Side-chain swaps in a 64-residue minibinder against a Sce7726 family protein

The target is a Sce7726 family protein from Herbaspirillum huttiense.

Target sequence: MNDVQIREALKRFLHAKSNKPRMLIEELRIHNGNSIADVVGIYSFMHGYEIKGEKDKVSRLQRQSHYYSKTFPAVTLVTTSNHLSWALANLPSCWGLLIAEKNSAADIVFKYARKAGHNRDFSQNLALSMLWKDELTNLAKKYLVPLNQKDSREAIANKLAPILKKRDTAAHLAEIIFERYKSSSTI
Starting binder sequence: MKKEEWKEKKKGNKILNKMIAFLFKMYSEGIISDEEYDEMFEVLDYIHDKLFEFDEDDFDDFEN

Folding the sequences together gives this model.
Amino acid sequence: MNDVQIREALKRFLHAKSNKPRMLIEELRIHNGNSIADVVGIYSFMHGYEIKGEKDKVSRLQRQSHYYSKTFPAVTLVTTSNHLSWALANLPSCWGLLIAEKNSAADIVFKYARKAGHNRDFSQNLALSMLWKDELTNLAKKYLVPLNQKDSREAIANKLAPILKKRDTAAHLAEIIFERYKSSSTI
Amino acid sequence: MKKEEWKEKKKGNKILNKMIAFLFKMYSEGIISDEEYDEMFEVLDYIHDKLFEFDEDDFDDFEN
């Protein structure tokens, strides 16, 4: 079972839940384009889903977990049972663990080994850096934060973070990213 | 949210996740069927959602 098969099945599984996301986004660029999130669910907050197939190496996931933990209020690893012991030993306890398995009909089904908790490593500055400059500028205007014309995206994010509660940052990010992608969604 | 309420909510989440992990272990070891897992997990999942109904408040600053 590879990461592509798991990804396609995950999207169906998340949309079938009673608490379904407003939107699912694939391949969201984070950390100034230095990292790519596999699947992001837009709820009240964003939920990052990292996918590892059966044959994927999990040794890189500790480094990837840093960027996910800094960016998303909630994070879940979606993988196969052969990686569960490593995940329990090496990933933050607030990460959810969702195990993909094939049933007798060869359909991919999911079982939770752990539900995600709130990610305390959430960094307002790094999370805000996923926004485009015009998105950051509009948010800064909403909070009456003075901007210089030459301010970088990082500079705008650094001005915003101290005046926003983490909760408000997380909620604004979910709404702004939803607005960015809703034109490509026909709902 | 008060600091004491946040601590109790965190304890509840930890206990619930231990129950979820045990349920998954029973399923993976074949002690319960796929249908039994789904039925029992639905109850735990509902409790998890209710326990974290105020998850937005978990970002309140208890870290300073």

Structures and outcomes alike are computed here; each change in binding is a prediction, not a measurement.

The first variant carries D34S, on the binder's second helix, and it is a better predicted binder than the starting design. Asp34 forms a salt bridge with the target's Lys111; Ser34 keeps a hydrogen bond to the same lysine. The charge at 34 may be dispensable because the binder's Asp38 also pairs with Lys111. The swap is carried forward, and this variant becomes the running best.

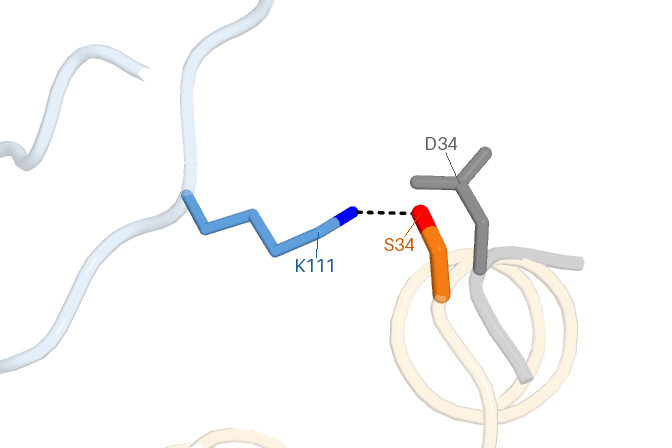
Close-up of D34S, with the old side chain in gray, the new one in orange and the target's Lys111 in blue. Only one of the repeated predictions is pictured each time, with dashes for its possible hydrogen bonds; the text goes by what most predictions agree on, which may be fewer bonds.

Next come Y37R + D57N, both on helix 2, and predicted binding is far weaker. In the running best, Tyr37 lies against the target's Lys111 and its side chain hydrogen-bonds to the backbone of Tyr112, while Asp57 forms a salt bridge with Arg167. With both swaps in place, the model no longer settles on a trustworthy arrangement of the two chains, so the new contacts cannot be read. Placing Arg37 beside Lys111 sets like charges together, which probably hurts, but the pair cannot be separated. Neither swap is kept.

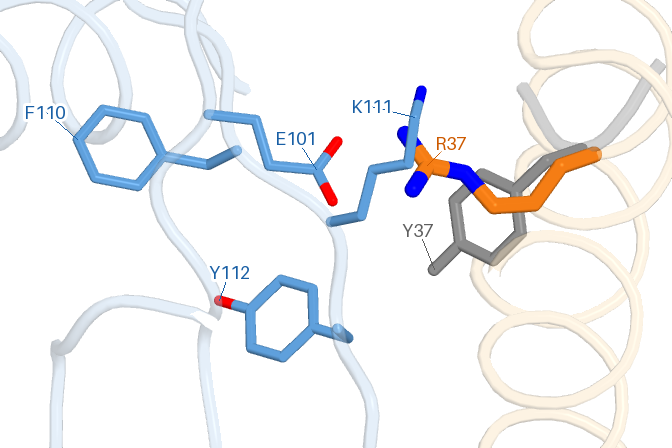
Close-up of Y37R, laid onto the earlier design's pose, with Glu101, Phe110, Lys111 and Tyr112 of the target.

F24W + F52H, on helices 1 and 2, score about level with the running best. Phe24 sits among the target's Leu84, Ile99, Lys111, Tyr112 and Ala113. Trp24 holds most of that surface, giving up Tyr112 and reaching Glu101. Position 52 has no steady partner before or after. One large aromatic ring seems able to stand in for another at 24, and the running best stays as it was.

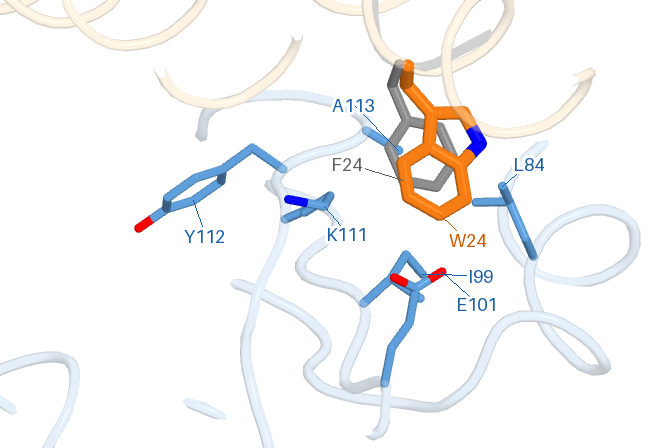
Close-up of F24W, with Leu84, Ile99, Glu101, Lys111, Tyr112 and Ala113 of the target.

D49A, on helix 2, leaves the modelled interaction essentially unchanged. Asp49 forms a salt bridge with the target's Lys115, and Ala49 touches nothing steadily. Meanwhile the binder's Glu56 picks up a salt bridge with Arg167, which may offset the loss. The swap is not adopted.

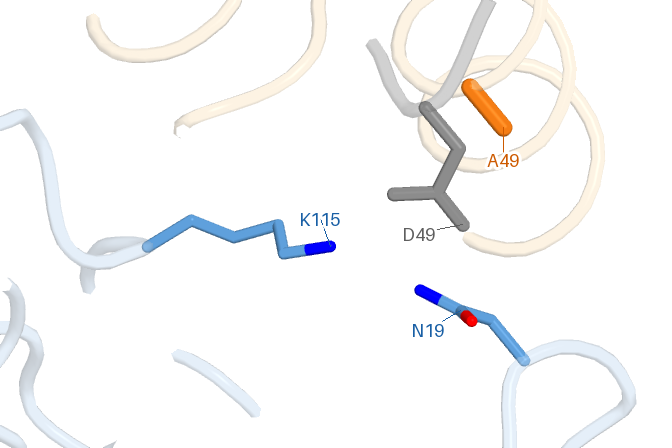
Close-up of D49A, with Asn19 and Lys115 of the target.

S34Q + F41S, both on helix 2, underperform the running best in silico. The hydrogen bond from Ser34 to the target's Lys111 gives way to faint contact between Gln34 and Asn103 and Lys111. Phe41, which rests against Tyr112, becomes a serine with no steady partner. Asp49 gains a salt bridge with Lys17 and contact with Asn19, evidently not enough to compensate. The small, polar Ser41 cannot replace the ring's contact, though the share of each swap in the loss is unknown. Both are dropped.

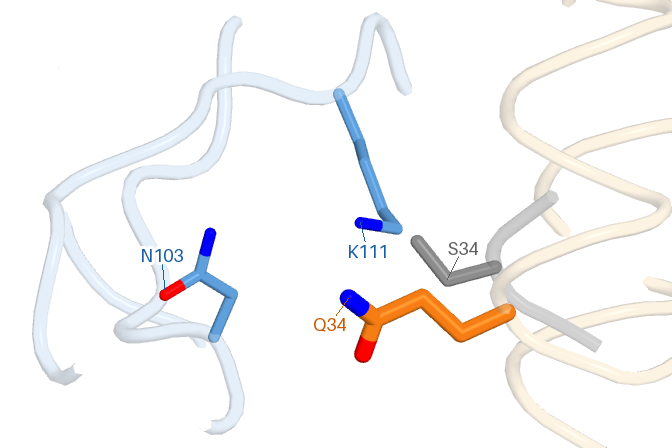
Close-up of S34Q, with Asn103 and Lys111 of the target.

With F24L + F41L + D60M, the variant scores below the running best. Leu24, on helix 1, keeps Lys111 and Ala113 of the target but loses Leu84, Ile99 and Tyr112. Leu41 still meets Tyr112, and Met60, in the C-terminal loop, loses only a slight touch on Arg167. The clearest loss of contact is at 24, where leucine is probably too small to cover what phenylalanine covers, but the three swaps were made together. None is carried forward.

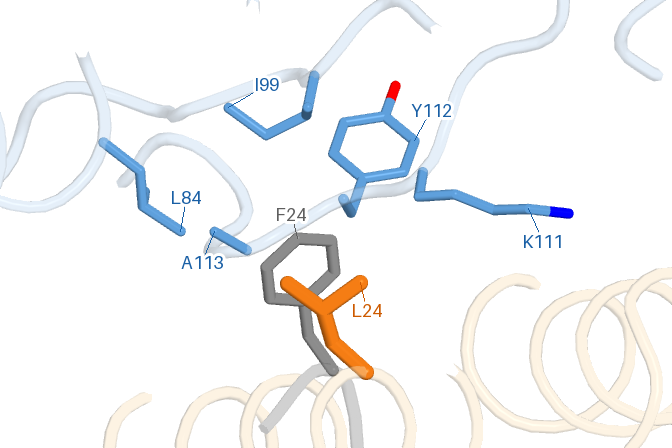
Close-up of F24L, with Leu84, Ile99, Lys111, Tyr112 and Ala113 of the target.

I20L + Y37E + D55F give a much poorer predicted binder. Leu20, on helix 1, keeps the contact that Ile20 makes with the target's Lys115. On helix 2, Glu37 stays against Lys111 and adds a salt bridge, but gives up the hydrogen bond to the backbone of Tyr112, and Phe55 newly reaches Pro73 and His118. Elsewhere, Asn17 loses Lys115 and Phe24 loses Tyr112. These modest changes do not account for so large a drop, and the running best stands.

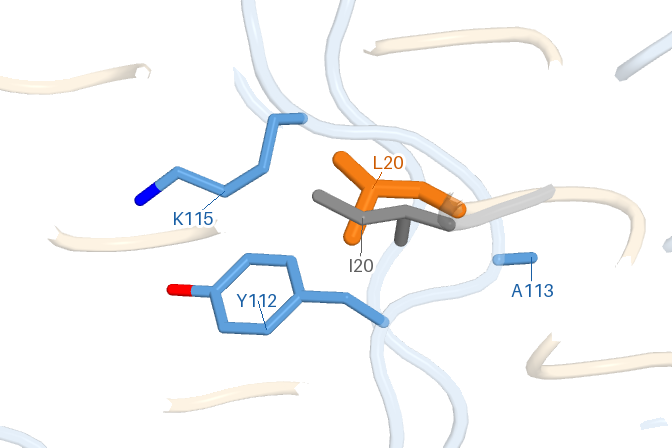
Close-up of I20L, with Tyr112, Ala113 and Lys115 of the target.

F24R + F41L + E63Q also weaken predicted binding by a wide margin. Arg24 forms a salt bridge with the target's Glu101 and still touches Ile99 and Ala113, but Leu84, Lys111 and Tyr112 are lost. Leu41 has only a light touch on Tyr112, and Gln63, in the loop, loses the salt bridge that Glu63 makes with Arg120. Phe52 gains Gly117 and His118 without rescuing the variant. A charged side chain probably suits the partly greasy surface around Leu84 and Ile99 poorly, even with an acid nearby, though the other swaps may contribute. All three are discarded.

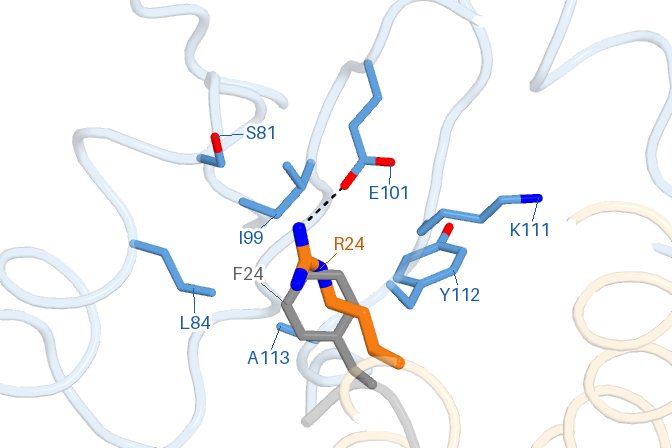
Close-up of F24R, with Ser81, Leu84, Ile99, Glu101, Lys111, Tyr112 and Ala113 of the target.

E56I, on helix 2, makes the modelled interaction stronger. Glu56 has no steady contact in the running best, whereas Ile56 lies against the target's Phe45 and Pro73. Around it, Phe41 reaches Lys115, Asp49 reaches Asn19 and Phe52 reaches Ala74. A greasy side chain plausibly suits Phe45 and Pro73 better than a charged one. The swap is kept, and the running best now has Ile56.

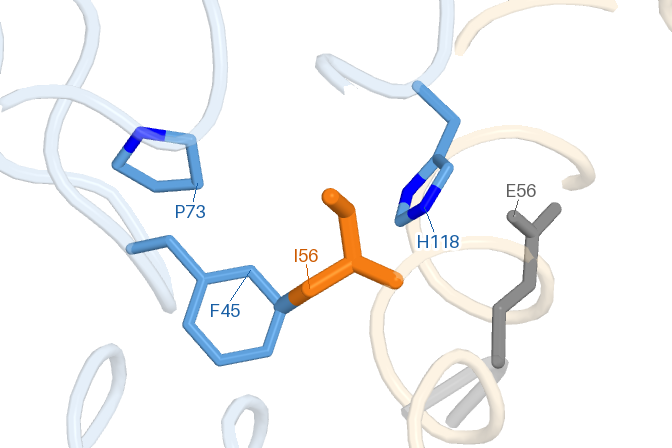
Close-up of E56I, the old binder laid onto the new pose, with Phe45, Pro73 and His118 of the target.

F24I, made alone, scores below the running best. Ile24 keeps the target's Lys111 and Ala113 but loses Leu84, Ile99 and Tyr112. Ile20 gains Tyr112 and Ala113, while Asp45 loses its salt bridge with Lys17. Isoleucine is greasy enough for this surface but probably too small to span it. Phe24 therefore stays.

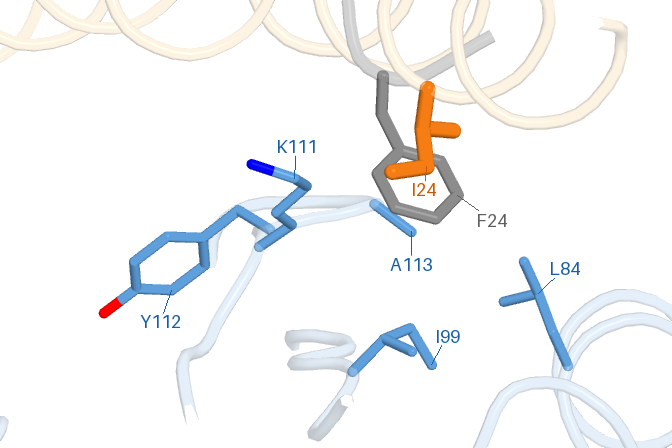
Close-up of F24I, with Leu84, Ile99, Lys111, Tyr112 and Ala113 of the target.

The next variant combines D55L + D57E on helix 2 with N64D at the C-terminal end, and it outperforms the running best in silico. Leu55 has the same marginal touch on the target's His118 as Asp55, and position 64 meets nothing steadily either way. Asp57 gives up its salt bridge with Arg167, and Glu57 instead hydrogen-bonds to that residue through its backbone. Phe52 gains Phe45 and His118, and Glu53 gains a hydrogen bond to Ser44. The contacts do not show which swap is responsible, and all three are carried forward.

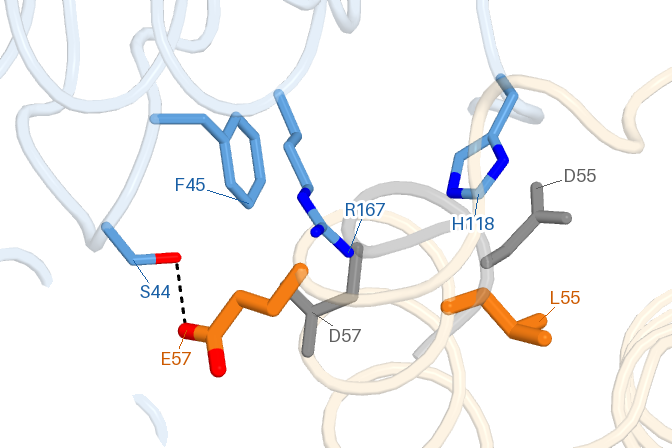
Close-up of D57E and D55L, with Ser44, Phe45, His118 and Arg167 of the target.

D61L, in the C-terminal loop, makes next to no difference to predicted binding. Asp61 only grazes the target's Lys165, and Leu61 has no steady contact, so there is little to lose. Asp61 remains.

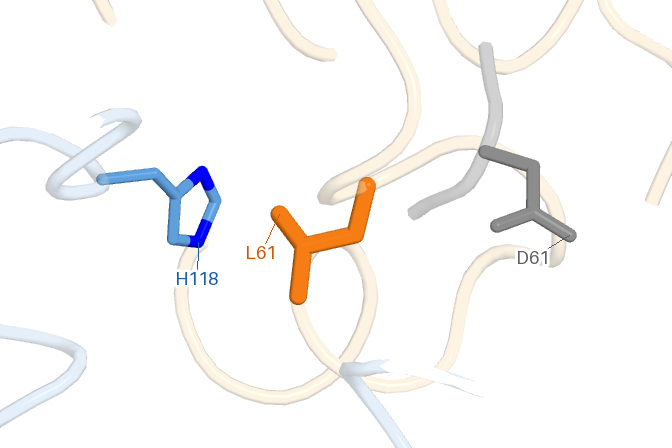
Close-up of D61L, the old binder laid onto the new pose, with His118 of the target.

D64N reverses one of the swaps just adopted, and the variant scores level with the running best. Neither Asp64 nor Asn64 meets the target steadily, which fits the result. It also suggests that N64D added little to the earlier gain. Asp64 is retained.

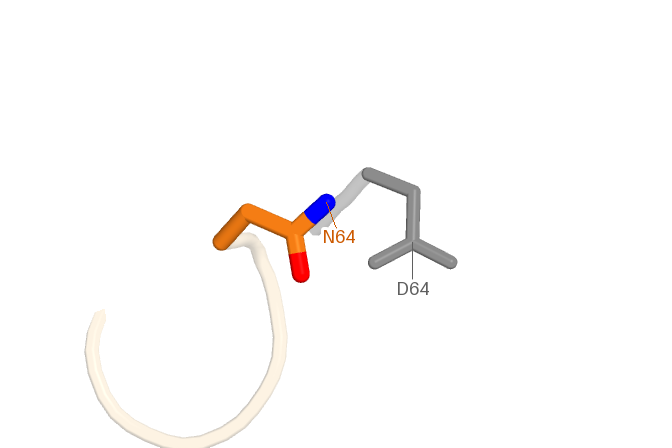
Close-up of D64N, the old binder laid onto the new pose, with no target residue near enough to be drawn.

D58N + F59E, at the end of helix 2 and the start of the loop, yield stronger predicted binding. Asn58 loses most of Asp58's contact with the target's Arg167, including a salt bridge. Phe59 has only a weak touch on Arg167, whereas Glu59 hydrogen-bonds to His118, lies against His118 and Lys166, and hydrogen-bonds to Arg167 through its backbone. Trp6 and Lys10 also gain His118. An acid at 59 plausibly suits this basic patch, but the two swaps are not separated. Both join the running best.

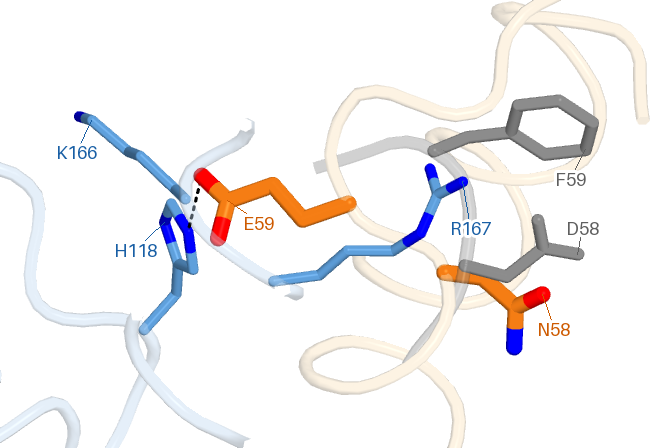
Close-up of F59E and D58N, with His118, Lys166 and Arg167 of the target.

D38T + D45Y + D60L, two helix 2 swaps and one in the loop, make a poorer predicted binder. Thr38 loses the salt bridge with the target's Lys111. Tyr45 trades salt bridges with Lys17 and Lys115 for contact with Lys17 and side-chain hydrogen bonds to the backbone of Ser18 and Asn19. Leu60 loses Asp60's hydrogen bonds to Lys165 and Lys166. Removing three acids from a lysine-rich surface probably costs favorable charge pairing, though no single loss can be blamed. All three are rejected.

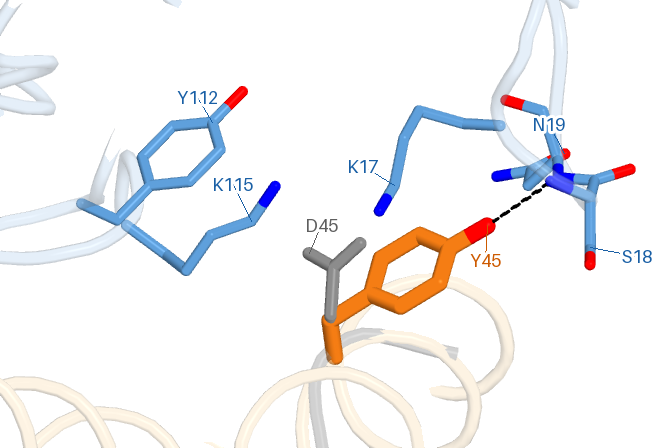
Close-up of D45Y, with Lys17, Ser18, Asn19, Tyr112 and Lys115 of the target.

Y37F, on helix 2, leaves predicted binding about where it was. Phe37 still lies against the target's Lys111 but lacks the hydroxyl that hydrogen-bonds to the backbone of Tyr112. That bond therefore seems to add little, and Tyr37 stays.

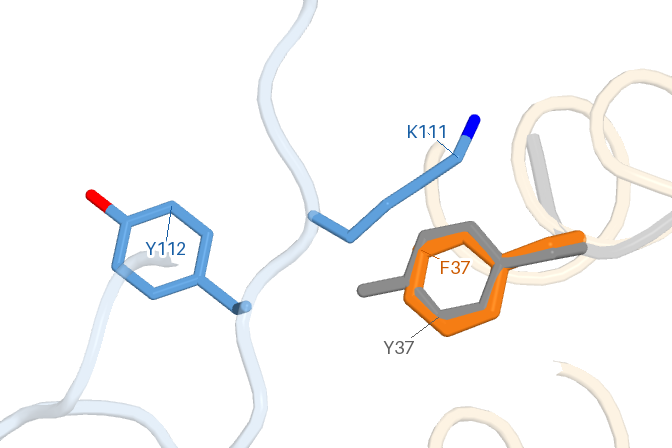
Close-up of Y37F, with Lys111 and Tyr112 of the target.

F24E + F52A cause a large drop in predicted binding. Glu24 faces the like charge of the target's Glu101 and keeps only Lys111 from the old set of contacts. Ala52 loses Phe45, Ala74, Gly117 and His118. Losing two aromatic side chains, one of them to an acid beside another acid, probably explains much of the fall, but not how it divides. The running best is unchanged.

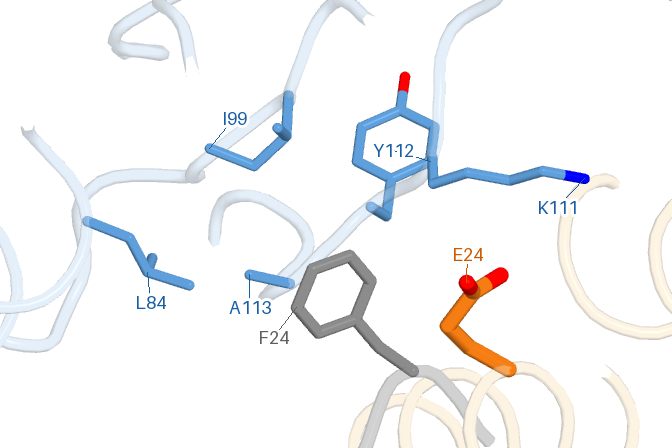
Close-up of F24E, with Leu84, Ile99, Lys111, Tyr112 and Ala113 of the target.

The best design overall is therefore the one carrying D34S, E56I, D55L, D57E, N64D, D58N and F59E, and it is a far better predicted binder than the starting design.

Final binder sequence: MKKEEWKEKKKGNKILNKMIAFLFKMYSEGIISSEEYDEMFEVLDYIHDKLFEFLIENEDDFED

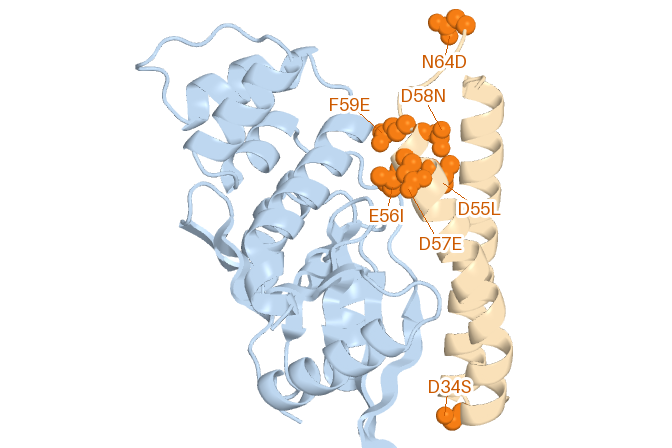
The whole final complex, target in pale blue and binder in pale orange, with the side chains that differ from the start as orange spheres.

Taken together, the predictions favor a binder that sets a large aromatic side chain at 24 against the target's Leu84, Ile99, Lys111, Tyr112 and Ala113. Isoleucine alone is worse there, variants with leucine, arginine or glutamate also lose, and tryptophan holds level alongside F52H. At 37, tyrosine and phenylalanine serve equally well against Lys111, while the variants bringing arginine or glutamate fare far worse in company. A greasy residue at 56 suits Phe45 and Pro73. Phenylalanine at 41 and 52 looks worth keeping, with doubt: every change at 41 came in a losing combination, and histidine at 52 was harmless only before that position had gained steady contacts.

The target's lysines and arginines favor acids on the binder, notably Asp38, Asp45, Asp60 and Glu59, though these were tested only in combinations. Not every acid matters, since D34S improves the prediction and D49A leaves it level. What to avoid is a small or charged side chain at 24, a positive charge facing Lys111, and the removal of several acids at once.